# Mutational analysis of a minibinder designed against Avd

Target, the diversity-generating retroelement protein Avd from Pseudomonadota: MSEAPKSESDKPGGGAGAAPPQHSARQGAARAGGPALEAMYQLLLWLIPTLEKLPRSQKFLLGDRLQVEAQGVLDSLICATYTRERGAHLRAANLGLEKMRFGIRLAKDLRHLDFKAYEHAARRIDDVGRLVGGWLRSDRAGPGRAVSSAEAADVTQA

Starting design, a 64-residue minibinder: KLSKKELKEYTEFFFSMIDLTLKFMFFIKERGFESEESKKVYKLLIKRLDEAIERYEEVVKENE

The site lay on Avd's helices and combined a largely hydrophobic surface (L37, Y41, L44, L45, I48, P49, V68, L74, I78) with a polar region around E52, K59, D64 and Q67. Binder helix 1 presented F13, M17, L20, F24 and F27, while helix 2 presented V41, L44, L45 and a charged group including K47, R48 and E51. All structures and binding effects described here came from computation rather than experiment. Mutations always refer to the binder, and each candidate was compared with the parent, the best design up to that point.

## 1. S16R

S16R scored above the starting design and became the parent. Both serine and arginine at this helix 1 position only grazed target V68, so the contacts did not explain the gain.

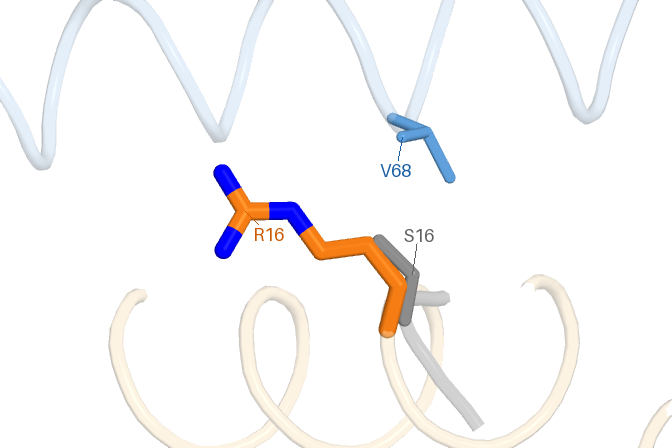
S16R beside target V68, with the old side chain in gray, the new one in orange and target residues in blue. These views use one predicted model apiece and draw its polar contacts as dashes; a bond that most other predictions lack is treated as absent in the text.

## 2. L45I

With L45I, the candidate scored level with the parent, which was retained. Either side chain rested against target I48 from helix 2, suggesting tolerance of both shapes. Elsewhere, binder R16 gained a salt bridge to target E69, while binder T21 lost its hydrogen bond to target Q67 and binder E51 its bridge to target K59.

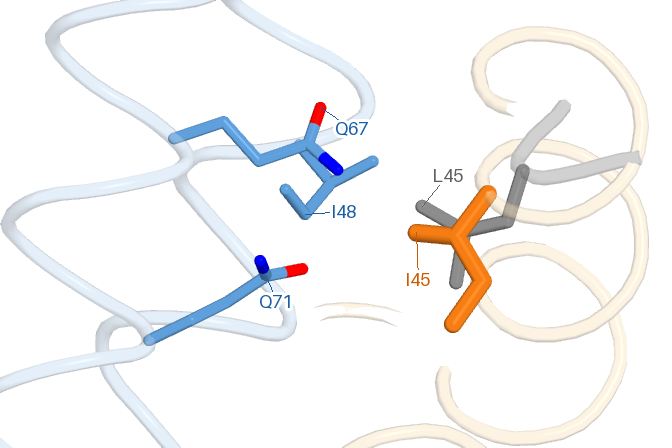
L45I with target I48, Q67 and Q71.

## 3. S38A

S38A left the score essentially unchanged and was not kept. Alanine met target L45 from helix 2 just as serine had, so the hydroxyl appeared dispensable.

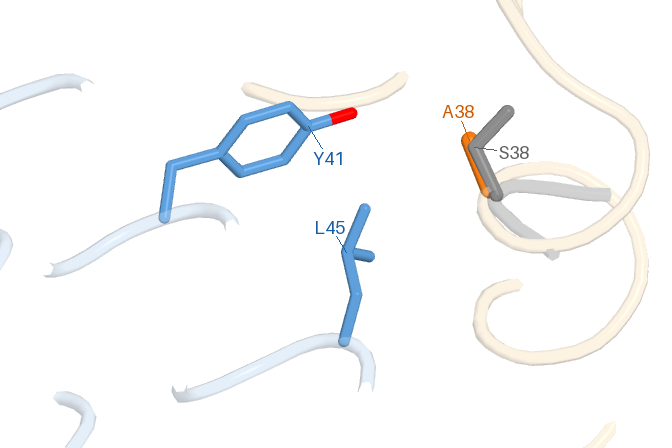
S38A with target Y41 and L45.

## 4. M17F and L44I

The candidate combining M17F and L44I scored above the parent and replaced it. On helix 1, F17 kept methionine's contacts with target D64 and V68 and also reached Q67. On helix 2, I44 covered target I48, P49 and E52, as leucine had. The broad, rigid ring may have filled its space better, but neither mutation was tested alone, so the gain belonged to the pair.

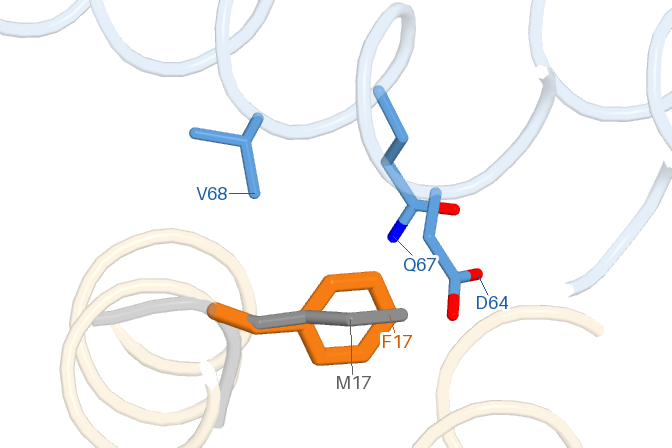
M17F with target D64, Q67 and V68.

## 5. S38A and V59I

Together, S38A and V59I scored on a par with the parent and were set aside. Binder residue 38 only brushed target Y41 and L45 as either serine or alanine. Residue 59, farther along helix 2, made no lasting contact with Avd in either form.

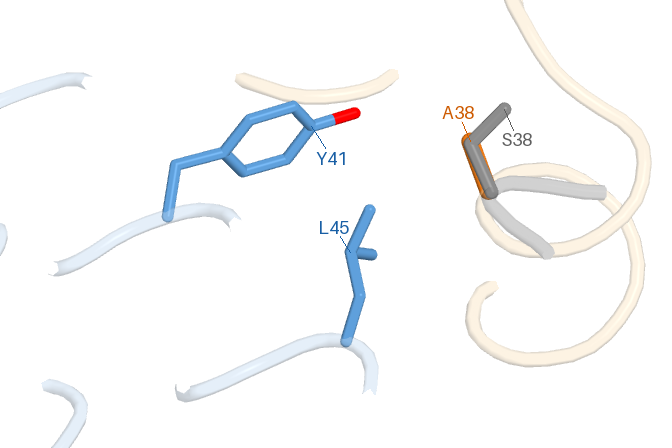
S38A near target Y41 and L45.

## 6. E54K

E54K scored about the same as the parent and was not adopted. Neither side chain at this helix 2 position engaged Avd consistently, which probably explained why a full charge reversal mattered so little.

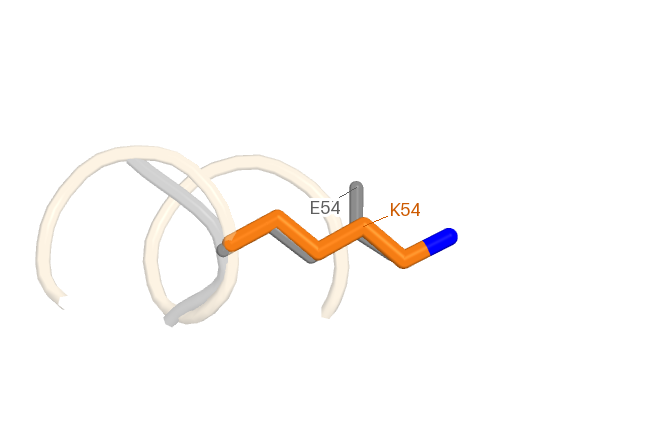
E54K, with no target residue near enough to draw.

## 7. F27I and S38I

Pairing F27I with S38I gave a candidate that scored far below the parent. Binder F27 had spanned target L37, Y41, L74 and I78, and the smaller isoleucine no longer reached L37. Binder I38 pressed against target L45, where serine had made only slight contact, and binder I28 settled against target Y41. Lost aromatic coverage or crowding at position 38 could have contributed, but the two were not separated, and the modest contact changes did not clearly account for so large a drop.

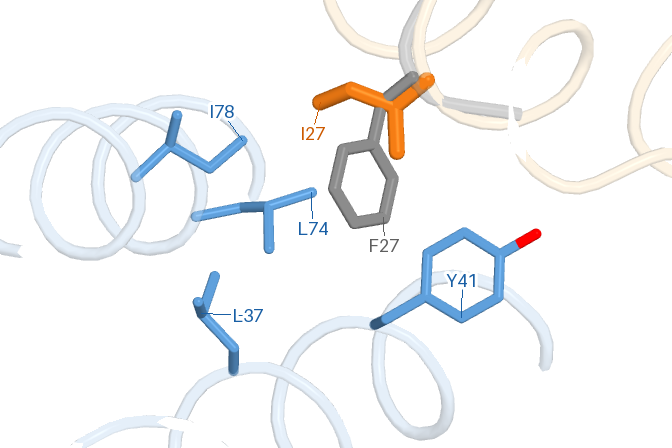
F27I with target L37, Y41, L74 and I78.

## 8. S38A

Tested alone on the current parent, S38A again scored level and was not kept. Its glancing contacts with target Y41 and L45 matched those of serine, consistent with either small residue fitting here.

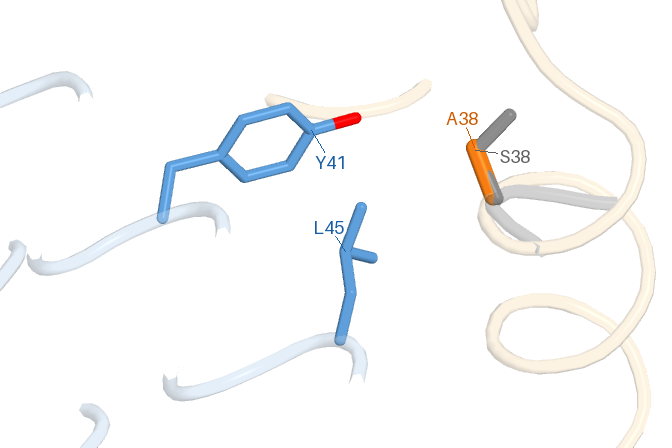
S38A beside target Y41 and L45.

## 9. V59I

V59I by itself also scored even with the parent, which remained in place. The extra carbon brought no stable contact with Avd.

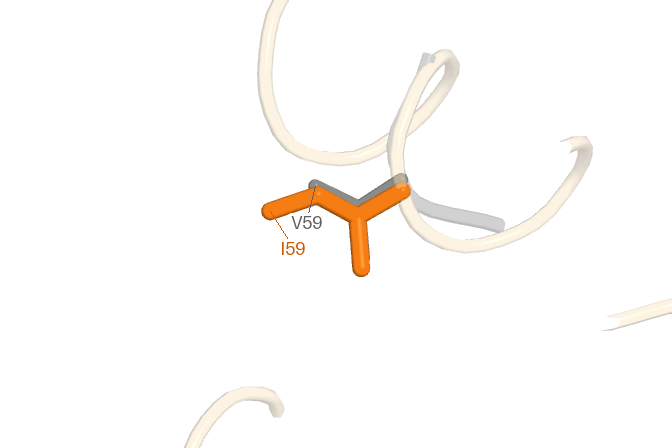
V59I, with no target residue within drawing range.

## 10. I28M and E51S

The I28M and E51S candidate scored below the parent. On helix 1, M28 added only a faint touch of target L45 to that of Y41. Binder E51 had formed a salt bridge with target K59 and lain against F60, despite sitting near the like-charged target E52. Serine lost the bridge and scarcely reached F60. Binder K47 also lost its bridge to target E52, although binder R16 gained one to target E69. A weakened charge network was a plausible cause, but an effect of I28M could not be excluded.

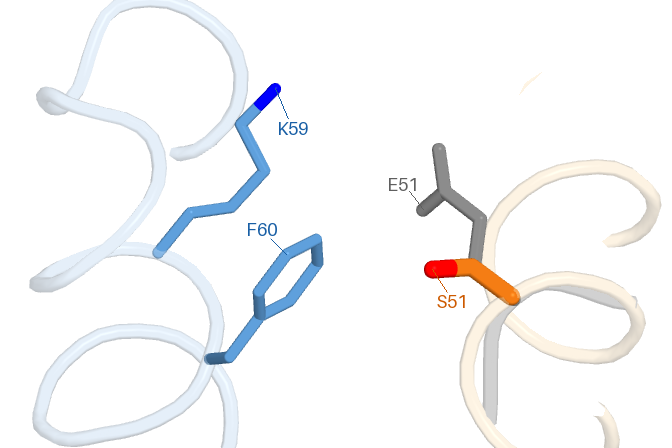
E51S with target K59 and F60.

## 11. K47R

For K47R the score matched the parent's, and lysine was retained. Arginine preserved the salt bridge to target E52 and no longer sat near the like-charged target K59, without evident benefit. Either positive side chain seemed to serve.

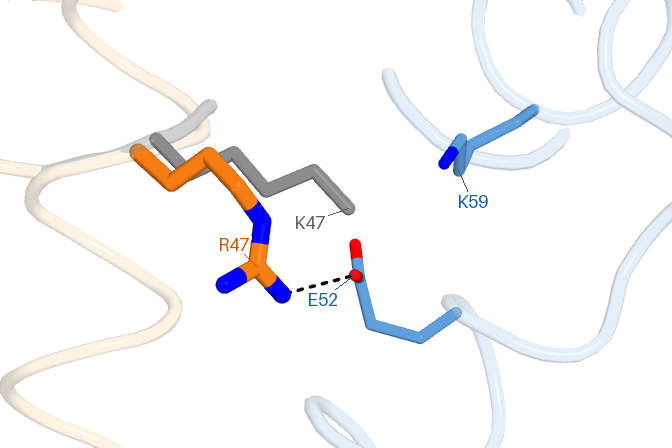
K47R with target E52 and K59.

## 12. I44E

I44E scored below the parent. Isoleucine had covered target I48, P49 and E52, whereas glutamate gave up P49 and brought a negative charge close to E52. The loss probably reflected poorer hydrophobic packing together with charge repulsion.

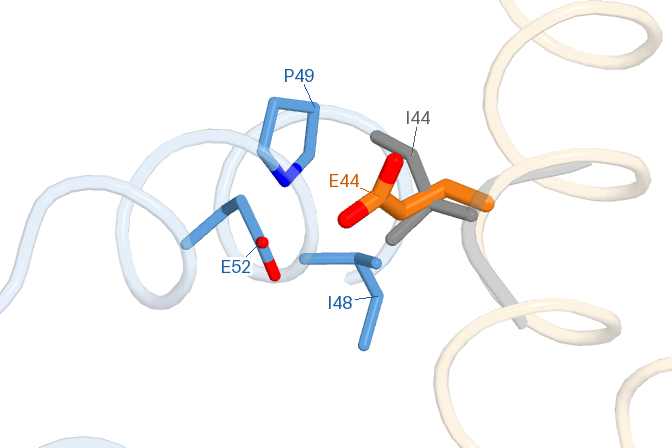
I44E with target I48, P49 and E52.

## 13. I44D

At the same position, I44D scored far below the parent. No reliable binding arrangement was predicted, so its contacts could not be assessed. Aspartate carries the same charge as glutamate, offers less nonpolar surface to target I48 and P49, and is less suited to helices, any of which might have contributed.

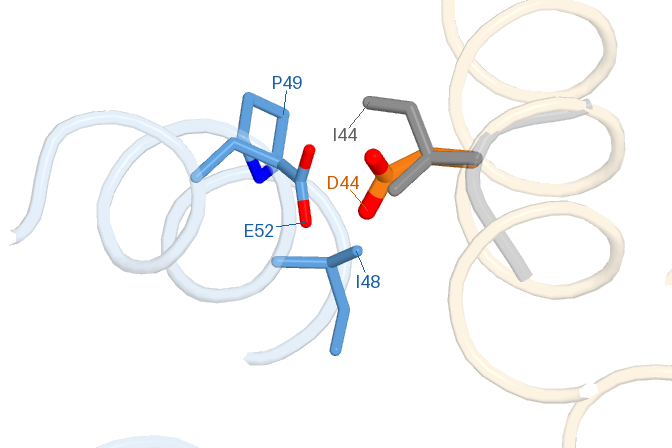
I44D overlaid on the parent's pose, with target I48, P49 and E52.

## 14. F17Q and R48E

With F17Q and R48E, the score fell far below that of the parent. Binder Q17 kept contact with target V68 but lost D64 and Q67. Binder R48 had bridged both target E52 and D64. Glutamate exchanged those bridges for one to target K59, while still hydrogen bonding to Q67. Binder T21 also lost its bond to target Q67. Placing an acid near two target acids was probably costly, although the loss of the F17 ring may have shared responsibility.

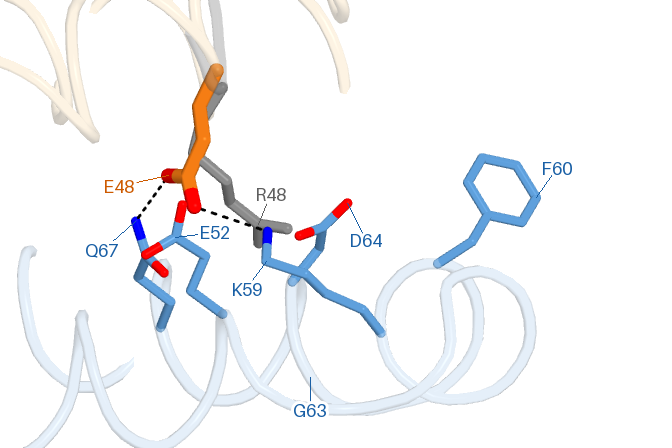
R48E with target E52, K59, F60, G63, D64 and Q67.

## 15. F24T and F27V

F24T with F27V scored about level with the parent and was not carried forward. Binder F24 had contacted target Y41, L44, Q71 and L74, of which threonine kept only Q71. Valine at position 27 kept only target Y41. New packing of binder I28 on target Y41, and of binder E37 and S38 on target L45, may have compensated, but the contacts did not fully explain this tolerance. The result also cautioned against blaming the drop in candidate 7 simply on removal of the F27 ring.

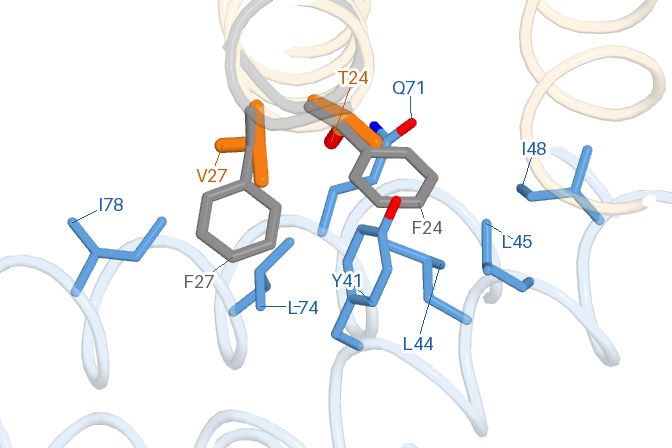
F24T and F27V with target Y41, L44, L45, I48, Q71, L74 and I78.

## 16. E37S and R48Y

E37S combined with R48Y scored far below the parent. On helix 2, S37 lay more closely against target L45 than glutamate had. Binder Y48 hydrogen bonded to the backbone of target I48 and contacted I48, E52 and Q67, but could not replace arginine's salt bridges to target E52 and D64. Binder E51 also lost its bridge to target K59. As in candidate 14, a large drop accompanied removal of R48, which suggested a role for its positive charge without isolating it.

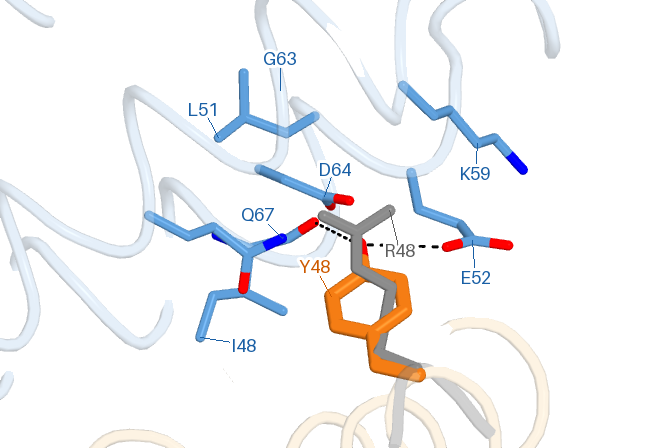
R48Y with target I48, L51, E52, K59, G63, D64 and Q67.

## Best design and the preferences of Avd

The best design was candidate 4, which carried S16R, M17F and L44I, scored above the start and had a confidently predicted interface.

Final sequence: KLSKKELKEYTEFFFRFIDLTLKFMFFIKERGFESEESKKVYKILIKRLDEAIERYEEVVKENE

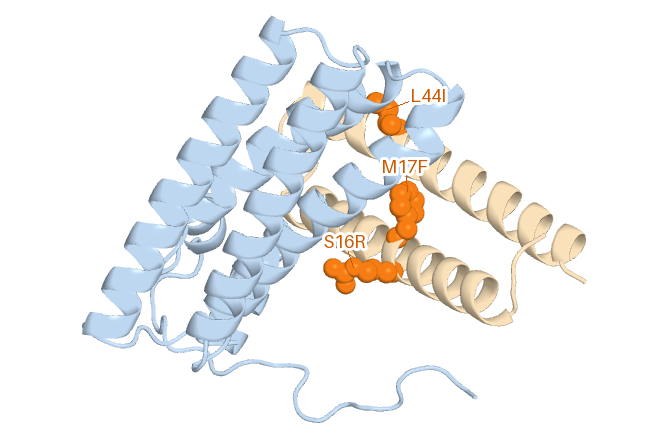
The final complex, with Avd in pale blue, the binder in pale orange and side chains that differ from the start as orange spheres.

On binder helix 1, the predictions favored arginine at position 16, for reasons that remained unclear, and phenylalanine at 17 against target D64, Q67 and V68, although F17 was supported only in combination. Binder F13 and L20 also covered target V68, T21 hydrogen bonded to target Q67 and Q71, and K23 and R31 paired with target D75 and E38, but none of these five was varied. Binder F24 and F27 made broad contacts around target Y41 and L74, yet could be reduced together without an apparent penalty.

On helix 2, the predictions favored a branched hydrophobic residue at position 44 over target I48 and P49, with leucine or isoleucine at 45. They also favored lysine or arginine at 47 facing target E52 and, on evidence from double mutants, arginine at 48 between target E52 and D64 and glutamate at 51 beside target K59. Serine and alanine both suited position 38, and the substitutions tried at 54 and 59 made little difference. The clearest change to avoid was an acidic residue at position 44, followed by combinations that removed R48 or E51 and the pairing of F27I with S38I.